The binder covers a largely helical surface, bordered by loops and a few strand residues, on a YqaJ viral recombinase domain-containing protein from the coral Acropora cervicornis.

Target sequence, possibly one domain of the protein: MEAIAMAFYLEIFKKNHKDVKYRECGQFIHETKQFLGASPDLLVECSCCGKGILEVKCSFCIANDIPTDLNLDYLVKINDEVTLKRKHSYYTQVQGQFGVTKREWCHFLVYTKKGYHLERIQLDKDYWLTLVDSLDWFYVNHLKPASK

Starting 65-residue minibinder: DNDDDFELPIFFKLKEDGGLAIKIRVKNEEKIQRYISALKERLPDFNVTLERDKEGRFFLVLEPK

Here is the predicted structure of the unmutated complex.
């Protein structure tokens, strides 16, 4: 399912963007805060939007339905637009991945055989900075006790 | 011998478990309660729970409230 969803995304990405490049990746480690890691599903870029990431979600619970806020607990409708909940772990994952990969946008794809939800999530600098400052403090004070 | 008391990066997505939350691998069981208390104070908008995988490894799990 994820391989099919990724291929579907790439067809859309190639049609709507110029000079598309992409690669599968393993684990990223933050350049300076090496206690932080992330594993995006795909690294993507184009000449029109720059460098981003892809995050794919496939749901077994709704395999025969179009993804919506009515059948997935991490989606919400705001002003007639379906979007990822800011108070869900998927949002936290995406924002953390921005900080680790140094990329500023994510295509967030929810895919089923009957349809899909695709949105572009932007870096929320305040969200990221608050989170990383707290994790850095925790690492320095509790996980790296020999730090001088 | 090749690692500190905390050996794994904090992952915003750990692919092997479906990537549901931020996970912190903890090797020192005696410090778990101190870690939980410290994280709850520092990140009041997050739930902090303890998980154990099928191999018996302990993880602190951070999820937005």
């Amino acid at each position: 399912m994820e391989a099919i969803a990724m291929a579907f995304y790439l067809e859309i990405f190639k049609k709507n963007h110029k000079d598309v490049k992409y690669r599968e990746c393993g684990q990223f480690i933050h350049e300076t805060k090496q206690f932080l890691g992330a594993s995006p599903d795909l690294l993507v870029e184009c000449s029109c939007c720059g460098k981003g990431i892809l995050e794919v979600k496939c749901s077994f619970c709704i395999a025969n339905d179009i993804p919506t806020d009515l059948n997935l607990d991490y989606l919400v409708k705001i002003n007639d637009e379906v979007t990822l909940k800011r108070k869900h772990s998927y949002y936290t994952q995406v924002q953390g991945q921005f900080g680790v990969t140094k990329r500023e946008w994510c295509h967030f794809l929810v895919y089923t055989k009957k349809g899909y939800h695709l949105e572009r999530i932007q870096l929320d600098k305040d969200y990221w900075l608050t989170l990383v400052d707290s994790l850095d403090w925790f690492y320095v004070n509790h996980l790296k006790p020999a730090s001088k | 011998d090749n690692d500190d008391d905390f050996e794994l990066p904090i992952f915003f997505k750990l692919k092997e478990d479906g990537g549901l939350a931020i996970k912190i691998r903890v090797k020192n069981e005696e410090k778990i309660q101190r870690y939980i208390s410290a994280l709850k104070e520092r990140l009041p908008d997050f739930n902090v729970t303890l998980e154990r995988d099928k191999e018996g490894r302990f993880f602190l799990v951070l999820e937005p409230k």

Every structure and binding outcome here comes from computation; none is measured. Replacements are always in the binder, and each candidate is built from, and compared with, the best design so far.

## Candidate 1

Problem: Binder loop residue Phe11 rests against target Gln27 and Gly37. Does Phe11Pro improve predicted binding?

Solution: No, it makes predicted binding worse. Pro11 only grazes Gly37, and binder Lys13 loses its salt bridge to target Glu55. Proline's rigid backbone may distort the loop.

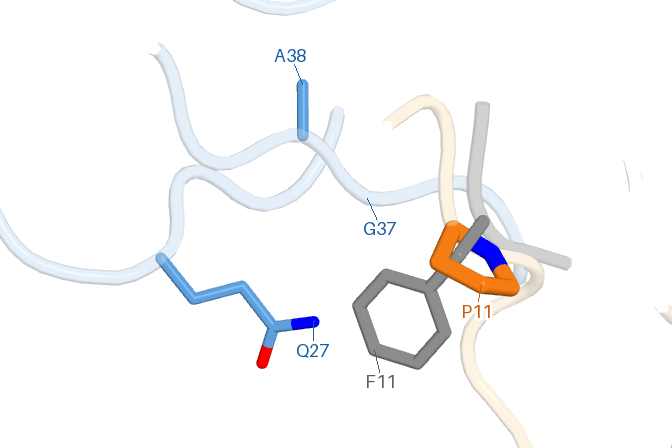
Phe11Pro beside target Gln27, Gly37 and Ala38, with the old side chain gray, the new one orange and target residues blue. Here and below, any dashes link polar atoms that lie close in one sampled model; the discussion ignores those that don't recur across predictions.

## Candidate 2

Problem: Binder Pro9 touches target Ile29 and Leu36, and Phe11 touches Gln27 and Gly37. Phe12 occupies a pocket of target Leu36, Gly96, Val100, Trp128, Leu131 and Leu135. Is Pro9Ala + Phe11Met + Phe12Tyr favourable?

Solution: No, the prediction is unfavourable. No reliable bound arrangement emerges, and the three effects cannot be separated.

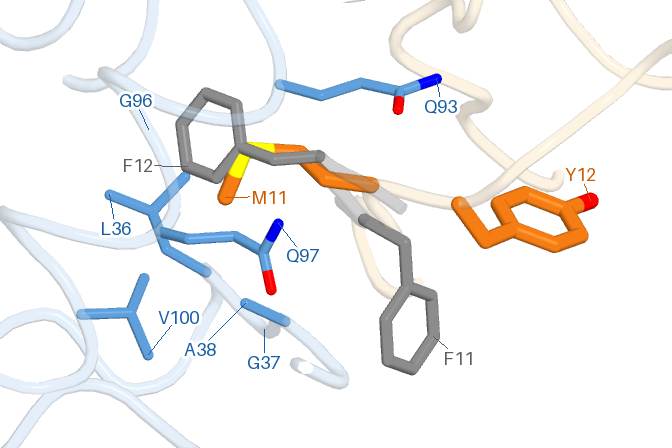
Phe11Met and Phe12Tyr, overlaid on the earlier pose, near target Leu36, Gly37 and Val100.

## Candidate 3

Problem: Leu39, in the binder's helix, contacts target Phe138. Is the Leu39Met version a better binder?

Solution: No, it is predicted to be far poorer, with its placement uncertain. Methionine is also nonpolar, so leucine's branched shape may matter.

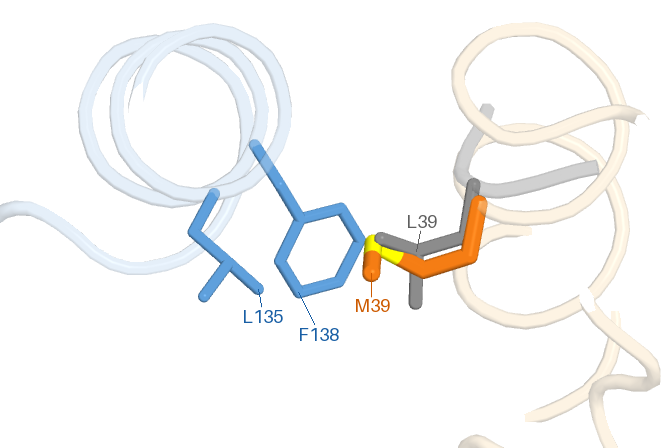
Leu39Met near target Leu135 and Phe138.

## Candidate 4

Problem: Binder loop residue Ile10 touches target Leu36 and forms backbone hydrogen bonds with target Phe35 and Gly37. How would you characterise Ile10Leu?

Solution: Predicted binding is impaired. Leu10 keeps those bonds but leans on target Leu143, while binder Lys13 loses its salt bridges to target Asp41 and Glu55. Moving the branch point probably shifts the loop.

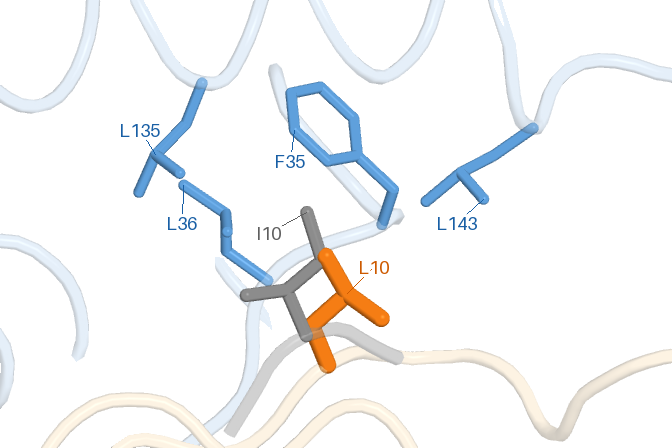
Ile10Leu with target Phe35, Leu36, Leu135 and Leu143.

## Candidate 5

Problem: Binder Phe12 fills the nonpolar pocket, its backbone hydrogen-bonded to target Gly37. Does Phe12Tyr alone improve binding?

Solution: No, modelled binding gets worse. Tyr12 leaves the pocket for target Gln27, and binder Phe11 takes over the Gly37 bond. The pocket seems to lack room or a polar partner for the hydroxyl.

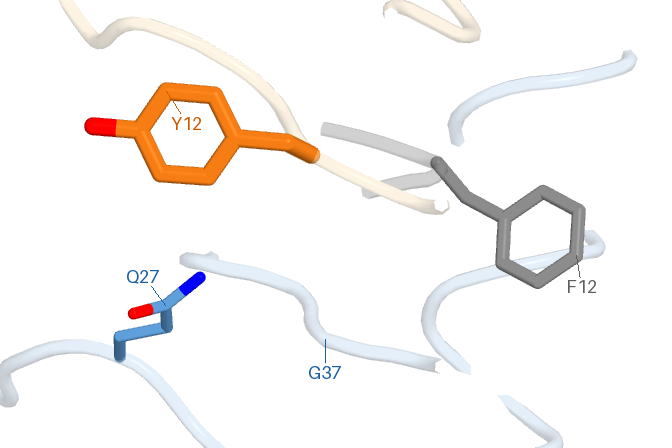
Phe12Tyr near target Gln27 and Gly37, with the old binder overlaid on the new pose.

## Candidate 6

Problem: Phe46, on the binder's second strand, lies against target Thr92 and Leu131. Is Phe46Val a favourable change?

Solution: No, it is computed to be highly unfavourable, and the binder finds no dependable position. Valine may be too short to reach this patch or support the binder's core.

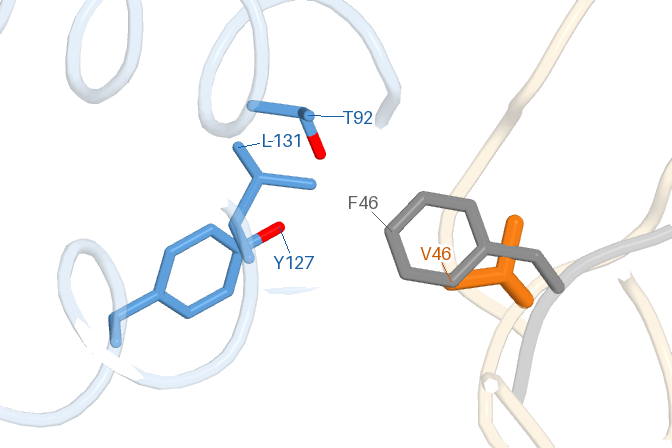
Phe46Val with target Thr92, Tyr127 and Leu131.

## Candidate 7

Problem: Binder Phe6 touches target Tyr139 and Leu143, Ala21 grazes Ser89 and Gln93, and Arg42 lies along Ser134 and Trp137. Does Phe6Tyr + Ala21Phe + Arg42Asp make a better binder?

Solution: No, a far poorer one is predicted. With no trustworthy model of the complex, contacts cannot identify the cause.

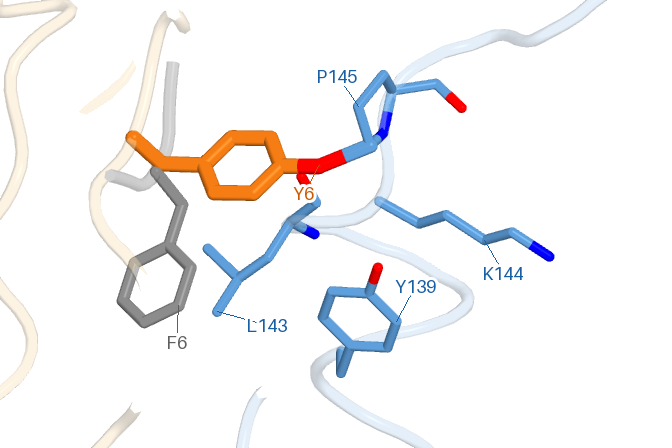
Phe6Tyr near target Tyr139, Leu143, Lys144 and Pro145.

## Candidate 8

Problem: Ala21, on the binder's first strand, brushes target Ser89 and Gln93. What is the outcome of Ala21His?

Solution: Impaired binding is predicted. His21 hydrogen-bonds to both and touches target Tyr90, but the binder loses Lys13's salt bridge to target Asp41 and Gly19's backbone bond to Gln93. The larger side chain may gain contacts by displacing the neighbouring loop.

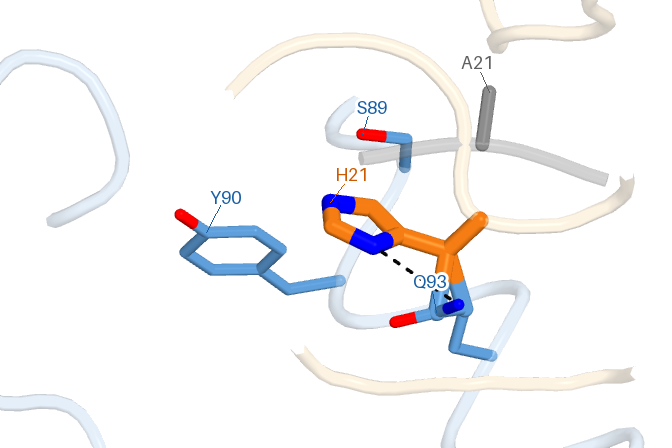
Ala21His with target Ser89, Tyr90 and Gln93.

## Candidate 9

Problem: Binder Phe12 holds the pocket, while on the helix Tyr35 touches target Phe138 and His142, and Arg42 touches Ser134 and Trp137. Does Phe12Trp + Tyr35Leu + Arg42Ile improve binding?

Solution: No, predicted binding worsens. Both helix positions keep their partners, but Trp12 loses target Leu36, Val100 and Trp128. Its ring may be too large to seat deeply, though its effect is not isolated.

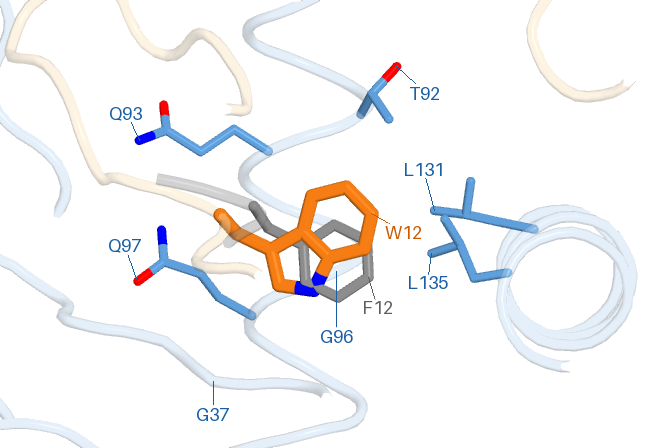
Phe12Trp with target Thr92, Gly96, Leu131 and Leu135.

## Candidate 10

Problem: Binder Leu39 sits against target Phe138. Would Leu39Lys be favourable?

Solution: No, it is modelled as very unfavourable, without a convincing bound position. Like methionine, lysine lacks leucine's branching, and its charge probably suits this nonpolar contact poorly.

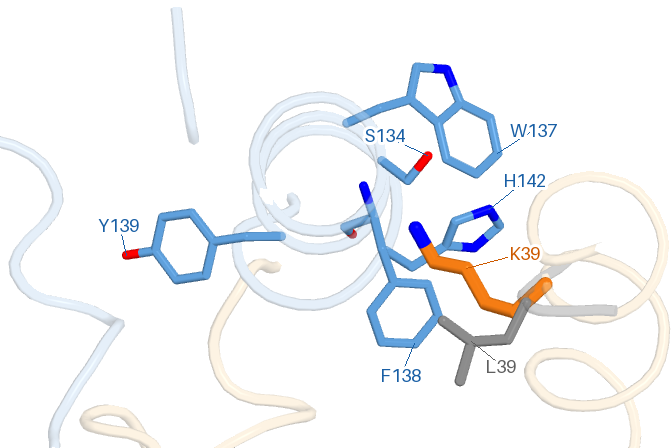
Leu39Lys, overlaid on the earlier pose, near target Trp137 and Phe138.

## Candidate 11

Problem: Binder Lys15 skims target Cys25, Ser39, Pro40 and Asp41, Leu39 contacts Phe138, and Glu63 grazes Ser89. Is the Lys15Arg + Leu39Thr + Glu63Ala version better?

Solution: No, it is expected to bind far more poorly, and its placement is unreliable. Losing Leu39 is a plausible cause given the earlier candidates, but the other replacements may contribute.

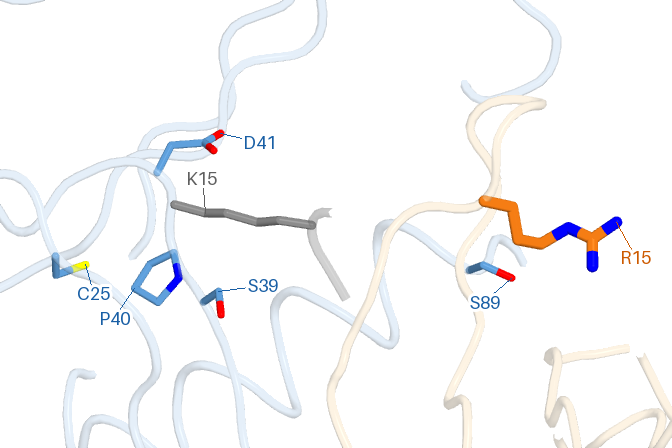
Lys15Arg, overlaid on the earlier pose, near target Cys25, Ser39 and Asp41.

## Candidate 12

Problem: Binder Phe11 lies on target Gln27 and Gly37. How would you characterise Phe11Val?

Solution: Predicted binding improves, and this becomes the best design so far. Val11 only brushes the target, but binder Lys15 gains a hydrogen bond to the target Cys25 backbone, and binder Arg34 meets target His142. Unlike proline, valine keeps its backbone NH and favours an extended chain, which may help the loop settle.

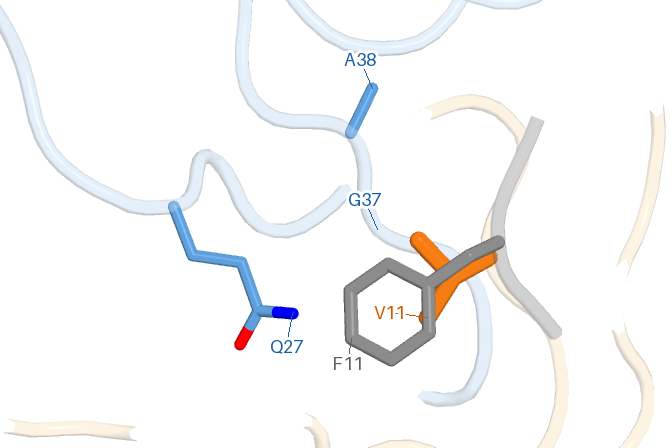
Phe11Val with target Gln27, Gly37 and Ala38.

## Candidate 13

Problem: Binder Ile10 pairs with the target backbone at Phe35 and Gly37, Phe12 fills the pocket, and Lys13 forms salt bridges with target Asp41 and Glu55. Does Ile10Met + Phe12Val + Lys13Phe improve binding?

Solution: No, computed binding is worse. Phe13 takes over much of the pocket, Val12 makes little contact, and Met10 loses the Gly37 bond. Refilling the pocket apparently cannot offset the lost backbone bonds and salt bridges.

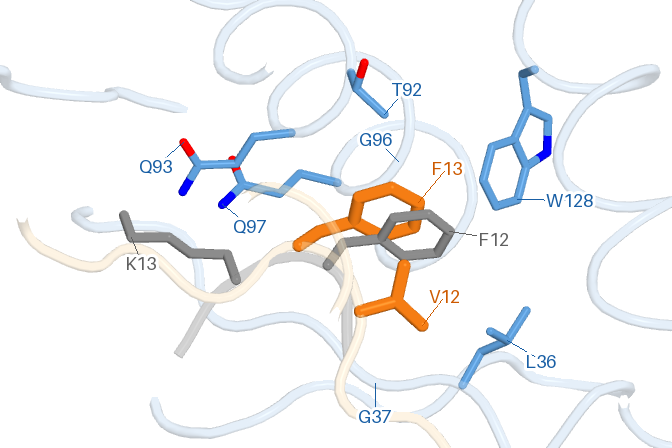
Phe12Val and Lys13Phe near target Gly37, Gly96 and Trp128.

## Candidate 14

Problem: Binder loop residue Leu20 hydrogen-bonds through its backbone to target Gln93. Is Leu20Glu favourable?

Solution: Yes, the prediction is favourable, and the replacement is kept alongside Val11. Glu20 merely grazes target Ser89. Elsewhere, binder Ile22 reaches target Leu135 and Arg42 forms a salt bridge with target Asp133, but other contacts disappear, so the gain has no clear explanation.

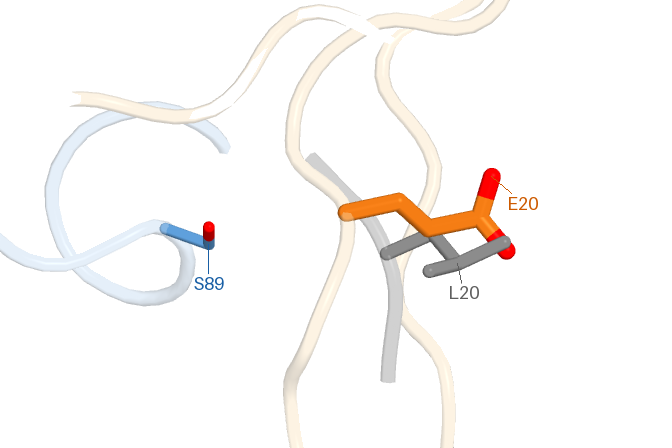
Leu20Glu beside target Ser89.

## Candidate 15

Problem: Binder Phe6 now lacks a stable contact, and Leu8 touches target Gln27 and Ile29. Binder Tyr35 rests on target Phe138, His142 and Leu143, hydrogen-bonding to the His142 backbone. Does Phe6Tyr + Leu8Gly + Tyr35Phe give a better binder?

Solution: Yes, it is predicted to be better, and all three replacements carry forward. Tyr6 lies on target Tyr139 and Leu143, Gly8 has no lasting contact, and binder Phe35 keeps the packing without the hydrogen bond. Binder Asn2 now bonds to the target Lys144 backbone. Glycine's flexibility may help the N-terminal segment lie down, though no single replacement can be credited.

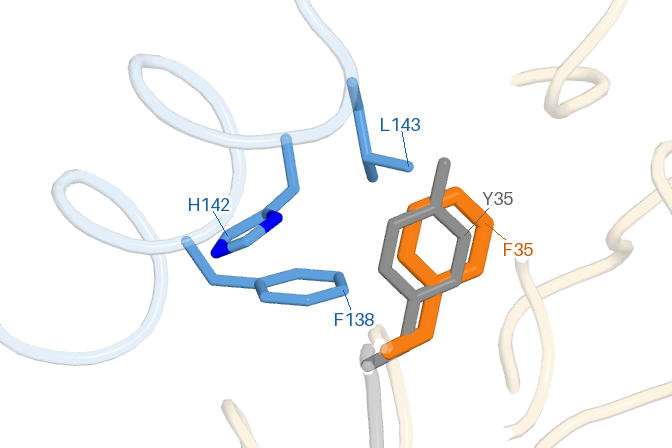
Tyr35Phe with target Phe138, His142 and Leu143.

## Candidate 16

Problem: Binder Ile10 keeps its backbone pairing and touches target Leu36 and Leu143, Lys15 skims Cys25 and Ser39, and Arg42 lies on Ser134 and Trp137. What is the outcome of Ile10Leu + Lys15Tyr + Arg42Gly?

Solution: Predicted binding is severely impaired, with no credible bound arrangement. Ile10Leu is unfavourable alone in candidate 4, and glycine may loosen the helix, but their shares are unknown.

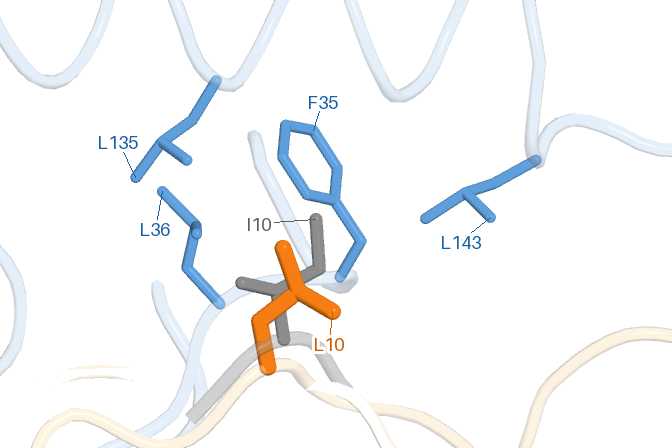
Ile10Leu near target Phe35, Leu36, Leu135 and Leu143.

## What this target wants

The best design overall is candidate 15, carrying Phe6Tyr + Leu8Gly + Phe11Val + Leu20Glu + Tyr35Phe. It is predicted to bind far better than the starting design, with a confidently modelled interface.

Final sequence: DNDDDYEGPIVFKLKEDGGEAIKIRVKNEEKIQRFISALKERLPDFNVTLERDKEGRFFLVLEPK

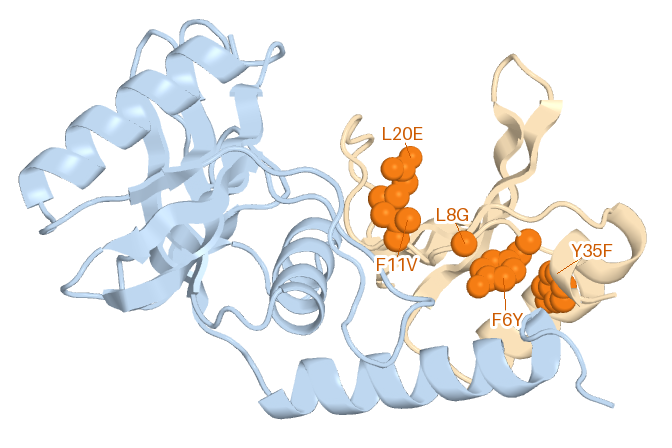
The final complex, with the target pale blue, the binder pale orange and side chains that differ from the start as orange spheres.

The predictions favour a binder loop that pairs with the target backbone at Phe35, Gly37 and Ser39. It carries isoleucine at position 10, a small branched valine at 11, phenylalanine at 12 for the nonpolar pocket, and lysine at 13 for target Asp41 and Glu55.

Along the target's helices, they favour nonpolar packing: binder Ile22 and Phe46 on target Thr92 and Leu131, and binder Ile24, Phe35 and Leu39 around target Phe138. Binder Arg42 lies against target Trp137, although it is never replaced alone. Towards the edges, glutamate suits position 20, and Tyr6 and Gly8 are supported only together with binder Phe35.

The predictions argue against proline at binder position 11, a hydroxyl on the ring at 12, histidine at 21, replacing Leu39 and shrinking Phe46. New contacts appear to be a poor trade when they cost Lys13 its salt bridges.